The target is large ribosomal subunit protein bL17.

Target sequence: MRHRKRKVTLDRTAAGRRSLLRNLAVSVILYEKVRTTDARARAIRPIVERLVTLGRSNDLATRRRLLAYLPVKNATKKVIEVLGPRYRDRKGGYLRITKLGQRPGDGASEVQIEFVV

Starting minibinder sequence: MKQGKREKYDVIRRFLEGELSEAEMDRELKRVFDKYPELEYAKYSSEEIAAVLDGKPEILDRLMAQ

Backbone model:
């Protein structure tokens, strides 16, 4: 142990915790409709929307920055080639969150986060 | 940066450090978003995006100090 107060978590390894929100962002980009908790959806929505806005740019430096944030080639390619162009004329609000109710196990509010048509 | 962002980053940092379970993180984040509805329209800098997506608690600490 440890010189600091720490709660040992049994849910994930340290690597799993670090990637939790990134993997959610990737899933939203790749599948465009994902179920998750309300808290996680609200945490990730502005980030994914910002990534889509960056993908609208023809600026090579901005595209390189996007790849650095999201080192998953299929997701980055989809942002640049599909999502950015799709939302070029929209002034934000690319994602919507729809409440699905509470999960039976832990009572967390469940939502669907999805790209708007 | 508003206090709402600081509280959000503190919750994420605590989760990354293993101080919160997933369920505890979800509850604490919900509390923060309910308390600070303005986070819904917050703008995020490149550093803030990287901090969340890279899962690096030291970057979150730096953002909270500013």
């Amino acid at each position: 142990m440890r010189h600091r107060k720490r709660k040992v978590t049994l849910d994930r390894t340290a690597a799993g915790r670090r990637s939790l929100l990134r993997n959610l962002a990737v899933s939203v980009i790749l599948y465009e409709k994902v179920r998750t908790t309300d808290a996680r959806a609200r945490a990730i929505r502005p980030i994914v929307e910002r990534l889509v806005t960056l993908g609208r740019s023809n600026d090579l430096a901005t595209r390189r920055r996007l790849l650095a944030y999201l080192p998953v080639k299929n997701a980055t390619k989809k942002v640049i080639e599909v999502l950015g162009p799709r939302y070029r004329d929209r002034k934000g609000g690319y994602l919507r969150i729809t409440k699905l109710g509470q999960r039976p196990g832990d009572g967390a509010s469940e939502v669907q986060i999805e790209f708007v048509v | 940066m508003k206090q709402g962002k600081r509280e959000k980053y503190d919750v994420i940092r605590r989760f990354l450090e293993g101080e919160l379970s997933e369920a505890e993180m979800d509850r604490e984040l919900k509390r923060v978003f309910d308390k600070y509805p303005e986070l819904e329209y917050a703008k995020y800098s490149s550093e803030e995006i990287a901090a969340v997506l890279d899962g690096k608690p030291e970057i979150l600490d730096r953002l909270m100090a500013q």

All structures and all changes in binding described here are computed predictions, and none has been checked by experiment.

## Round 1: K56R

The substitution K56R, in a binder loop, leaves predicted affinity about the same. Neither lysine nor arginine keeps a lasting contact with the target, so the exchange of one positive side chain for another probably has little to act on. The starting design remains the running best.

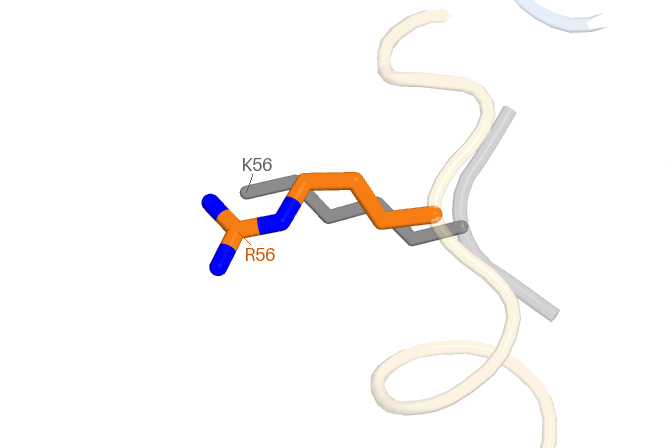
K56R, with the old side chain gray and the new one orange; target residues, blue in the close-ups, are too distant to appear here. In every panel, a dashed line is a polar contact in that particular model; only those that persist from model to model count as bonds in the text.

## Round 2: G18W

G18W, in the loop after the binder's first helix, has a neutral predicted effect. Glycine only grazes target K7, V8 and R17, whereas tryptophan lies against target T13 and R17. Other contacts shift too, and binder L29 and V52 lose their packing with target A39 and L21, respectively. Gains and losses may cancel, and G18 stays.

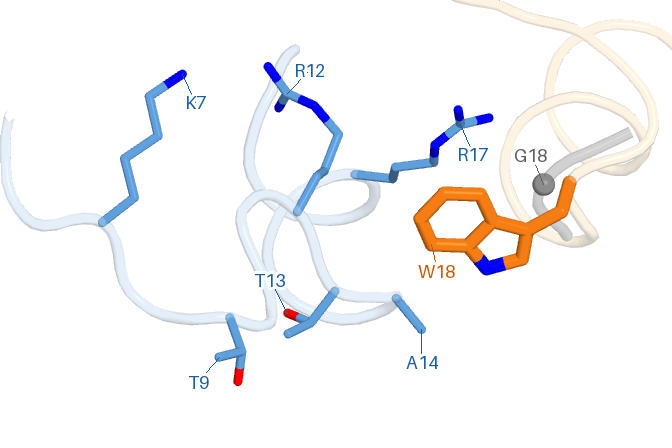
G18W among target K7, T9, R12, T13, A14 and R17.

## Round 3: E17L

With E17L in the binder's first helix, predicted affinity rises. Glutamate forms a salt bridge with target R6, while leucine merely brushes target R17. The contacts do not explain the gain, though an exposed salt bridge can be worth little because water already solvates both charges well. E17L enters the running best.

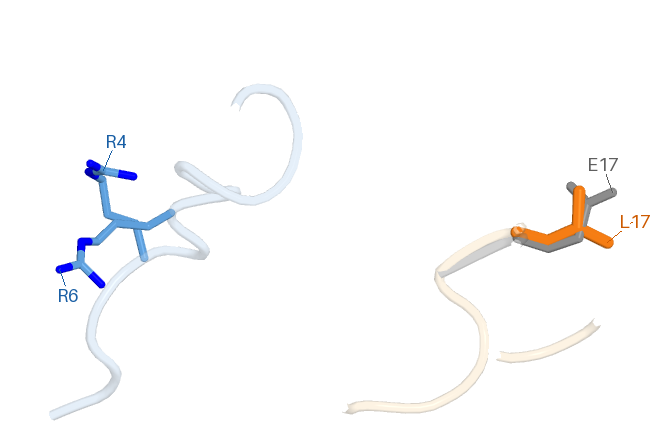
E17L near target R4 and R6.

## Round 4: L29I

L29I, in the binder's second helix, makes predicted affinity fall sharply. Both isomers rest against target A39. Isoleucine branches closer to the backbone and may fit this small target residue differently, but the unchanged contact does not account for so large a loss. Leucine is retained.

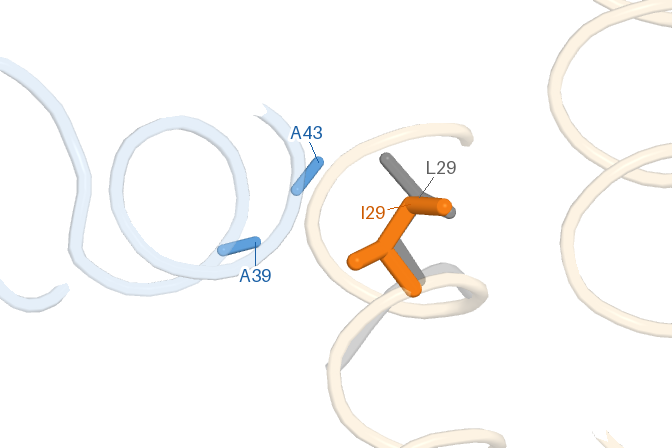
L29I beside target A39 and A43.

## Round 5: L17Q

The binder carrying L17Q underperforms the running best in silico. Glutamine, like leucine, only skims target R17, and elsewhere a backbone hydrogen bond between binder G55 and target R18 disappears. Since leucine fares better than both glutamate and glutamine, this helix position may prefer a nonpolar side chain. L17 stays.

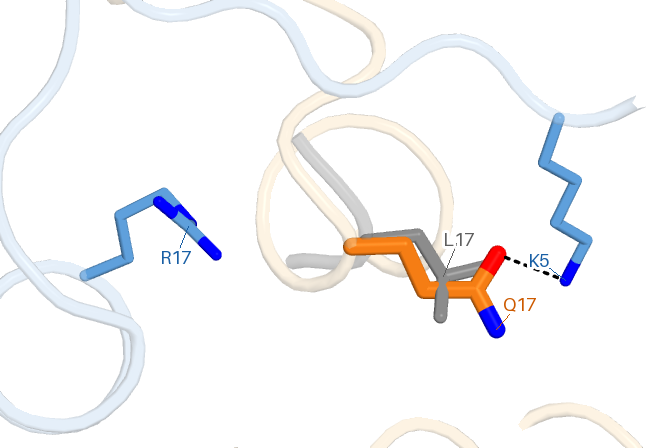
L17Q with target K5 and R17.

## Round 6: D34E

For D34E, in the binder's second helix, the predicted effect is negative. Aspartate forms a salt bridge with target R42, but glutamate finds no stable partner. The extra methylene probably carries the charge out of position. New contacts from binder K8 to target A43 and from binder I12 to target L21 do not make up the difference, and D34 is kept.

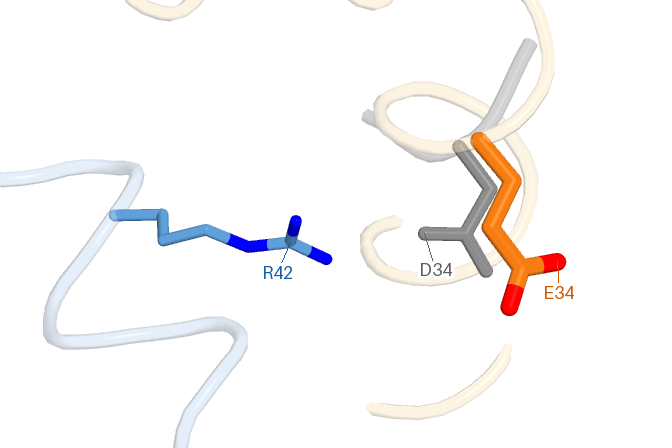
D34E and target R42.

## Round 7: I59L

I59L, in the binder's fifth helix, increases predicted affinity. Neither residue holds a contact with the target, so the effect is presumably indirect, perhaps through the packing of the binder's own helices. Binder I12 now meets target L21, while the backbone hydrogen bond between binder G55 and target R18 is lost. The running best now carries E17L and I59L.

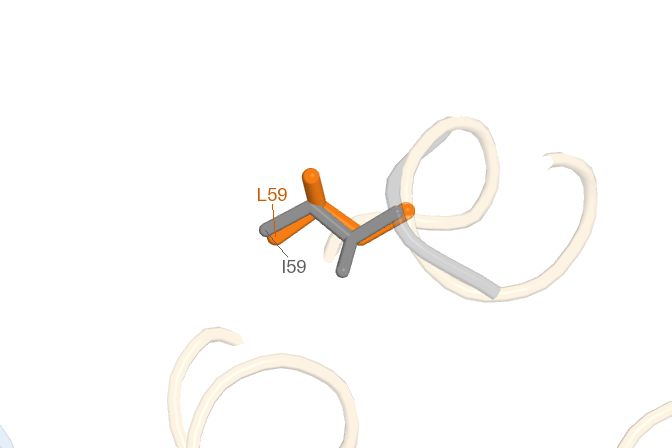
I59L, with no target residue near enough to be drawn.

## Round 8: L29Y

When the binder takes L29Y, predicted affinity decreases steeply. Tyrosine reaches target A43 as well as A39, but binder F33 loses its packing against A43 and binder D34 loses its salt bridge to target R42. The larger ring seems to gain its contact by displacing its neighbours along the second helix. The substitution is discarded.

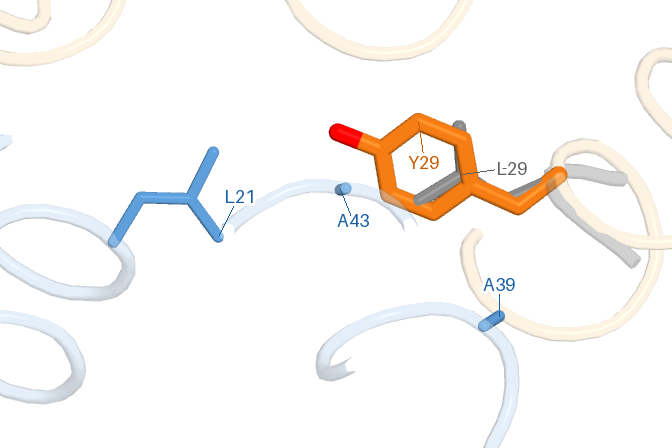
L29Y with target L21, A39 and A43.

## Round 9: G55V

The binder loop substitution G55V has a strongly negative predicted effect. Both residues make only glancing contact with target R18. Elsewhere, binder V52 parts from target L21 and binder Y44 gains target I47. Glycine can adopt backbone angles that are costly for valine, so a strained loop is a plausible cause. G55 remains.

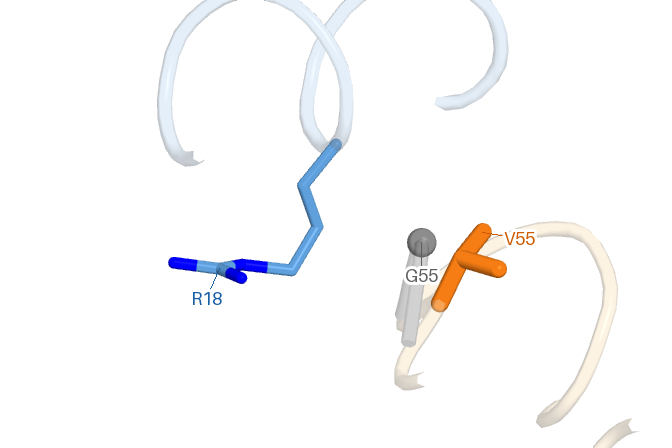
G55V next to target R18.

## Round 10: D26G

D26G, in the binder's second helix, underperforms in silico by a wide margin. Aspartate sits against target T37, hydrogen-bonds to it and forms a salt bridge with target R40. Glycine does none of this and scarcely reaches target A39. Binder E22 picks up contacts with T37 and R40, but binder M25 loses R40. The missing polar anchor probably matters, and glycine may also loosen the helix. D26 is retained.

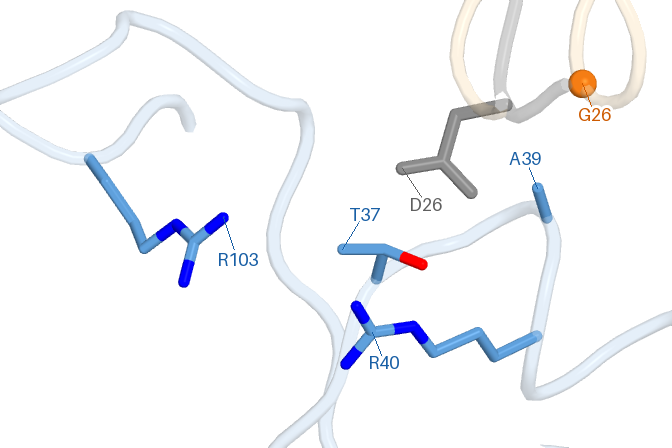
D26G with target T37, A39, R40 and R103.

## Round 11: Y44M

With Y44M in a binder loop, the design outperforms the running best in silico. Tyrosine lies against target P46, whereas methionine covers both P46 and I47. Its flexible, nonpolar chain may follow this hydrophobic patch more closely than a rigid ring does. Binder K30 also gains contact with target S109, while binder I12 leaves target L21. Y44M joins E17L and I59L in the running best.

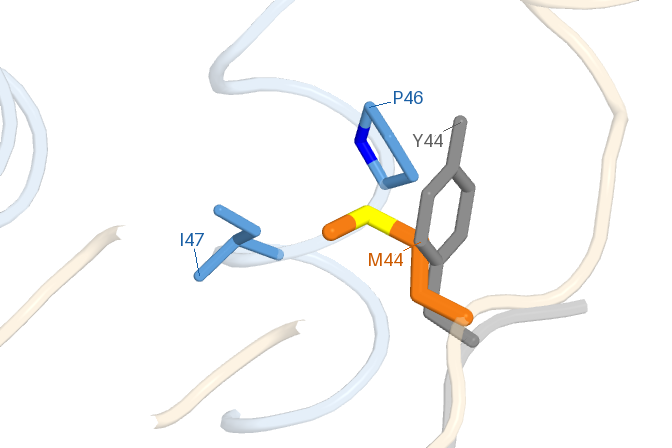
Y44M beside target P46 and I47.

## Round 12: L29T

L29T in the binder produces no clear change in predicted affinity. Threonine keeps the contact with target A39. Binder M25 moves from target R40 to A39, and binder E22 loses its salt bridge with target R12. The shift of M25 might compensate for the smaller side chain. Because threonine branches as isoleucine does, branching alone cannot explain round 4. The running best keeps leucine.

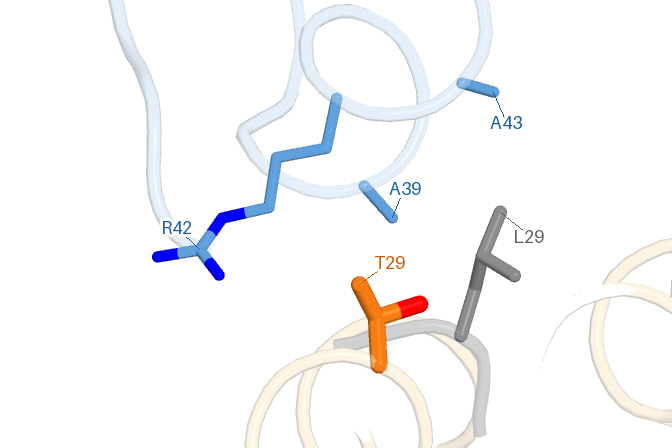
L29T with target A39, R42 and A43.

## Round 13: L29N

On making L29N in the binder, predicted affinity falls a long way. Asparagine still touches target A39, but binder M25, K30 and F33 lose their packing with target R40, S109 and A43, respectively. Taken together, the variants suggest that position 29 depends on exact shape more than on size or polarity alone. L29 stays.

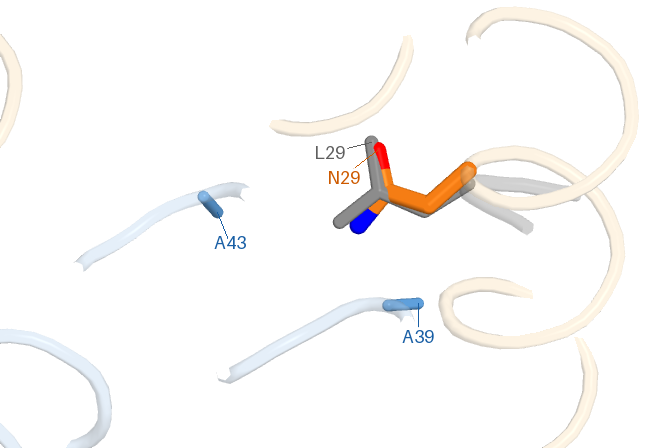
L29N near target A39 and A43.

## Round 14: E40V

E40V, in the binder's third helix, performs on a par with the running best in silico. Glutamate's salt bridge to target R45 gives way to valine packing against target R42 and R45, with a backbone hydrogen bond to R45. Arginine offers both a charged tip and an aliphatic stem, and the two ways of engaging it appear comparable here. The substitution is not adopted.

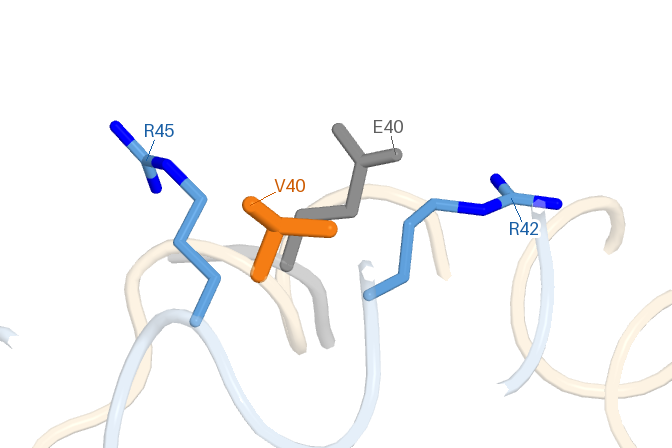
E40V with target R42 and R45.

## Round 15: A23Q

Predicted affinity holds steady with A23Q in the binder's second helix. Alanine has no persistent target partner, while the longer glutamine reaches target D106. That peripheral contact may only just repay the cost of ordering a flexible side chain. A23 is kept.

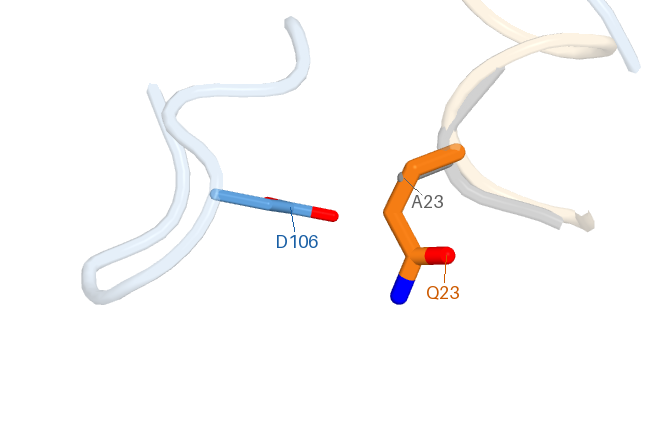
A23Q and target D106.

## Round 16: A50S

The predicted effect of A50S, in the binder's fourth helix, is negligible. Alanine rests on target Y69, and serine hardly meets it. Binder S46, I49 and L53 also engage that tyrosine, which may make alanine's share dispensable. The running best is unchanged.

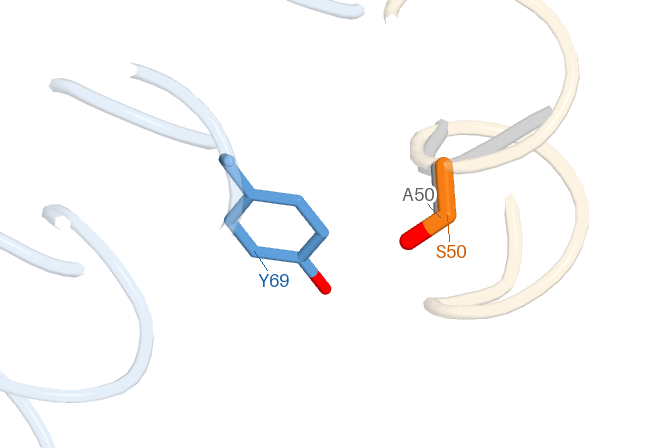
A50S beside target Y69.

## Round 17: F33Y

F33Y, in the binder's second helix, leaves predicted affinity essentially level. Either ring lies against target R42 and A43, suggesting that the aromatic surface does the work and the hydroxyl adds little. F33 is retained.

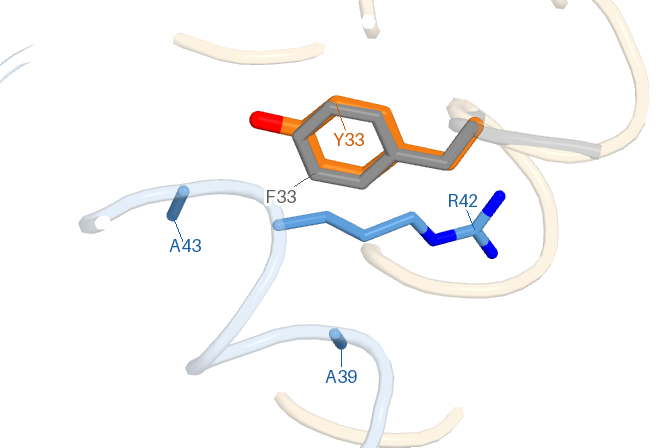
F33Y with target A39, R42 and A43.

## The resulting design

The overall best design carries E17L, Y44M and I59L. Its predicted affinity is far higher than that of the start, and its interface is modelled with confidence.

Final sequence: MKQGKREKYDVIRRFLLGELSEAEMDRELKRVFDKYPELEYAKMSSEEIAAVLDGKPELLDRLMAQ

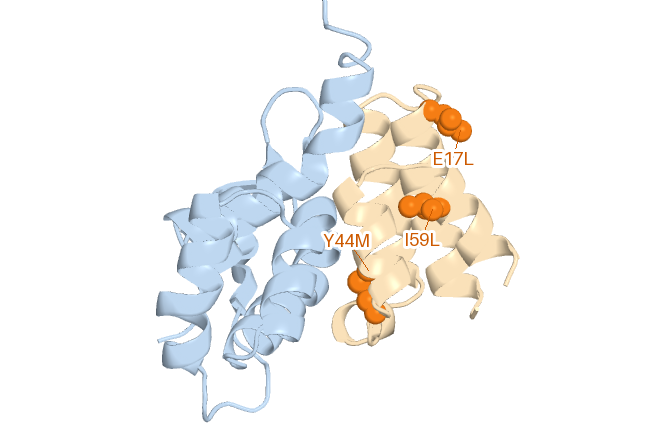
The whole final complex, with the target pale blue, the binder pale orange and the side chains that differ from the start as orange spheres.

## What the predictions favor

On the target's arginine-rich surface, the predictions favor well-placed acidic side chains in the binder's second helix. Aspartate at 26 engages target T37 and R40, and aspartate at 34 pairs with target R42 where glutamate does not. Binder E22 bridges to target R12 and R40, though it is not tested by substitution. Not every salt bridge is needed: valine matches glutamate at binder position 40, and leucine is preferred at 17.

Against target A39 and A43, the models favor leucine at binder position 29, with threonine tolerated, and accept either phenylalanine or tyrosine at 33. Methionine at 44 suits target P46 and I47. Binder F15, I49, V52 and L53, also left unvaried, supply further nonpolar packing across target L20, L21, I47 and Y69. With little or no direct contact, glycine at 55 and leucine at 59 appear to support the binder's shape.

The changes to avoid in the binder, by these predictions, are isoleucine, tyrosine or asparagine at 29, glycine at 26 and valine at 55, and, less severely, glutamate at 34 and glutamine at 17. Extra peripheral contacts from positions 18 and 23 bring no clear predicted gain.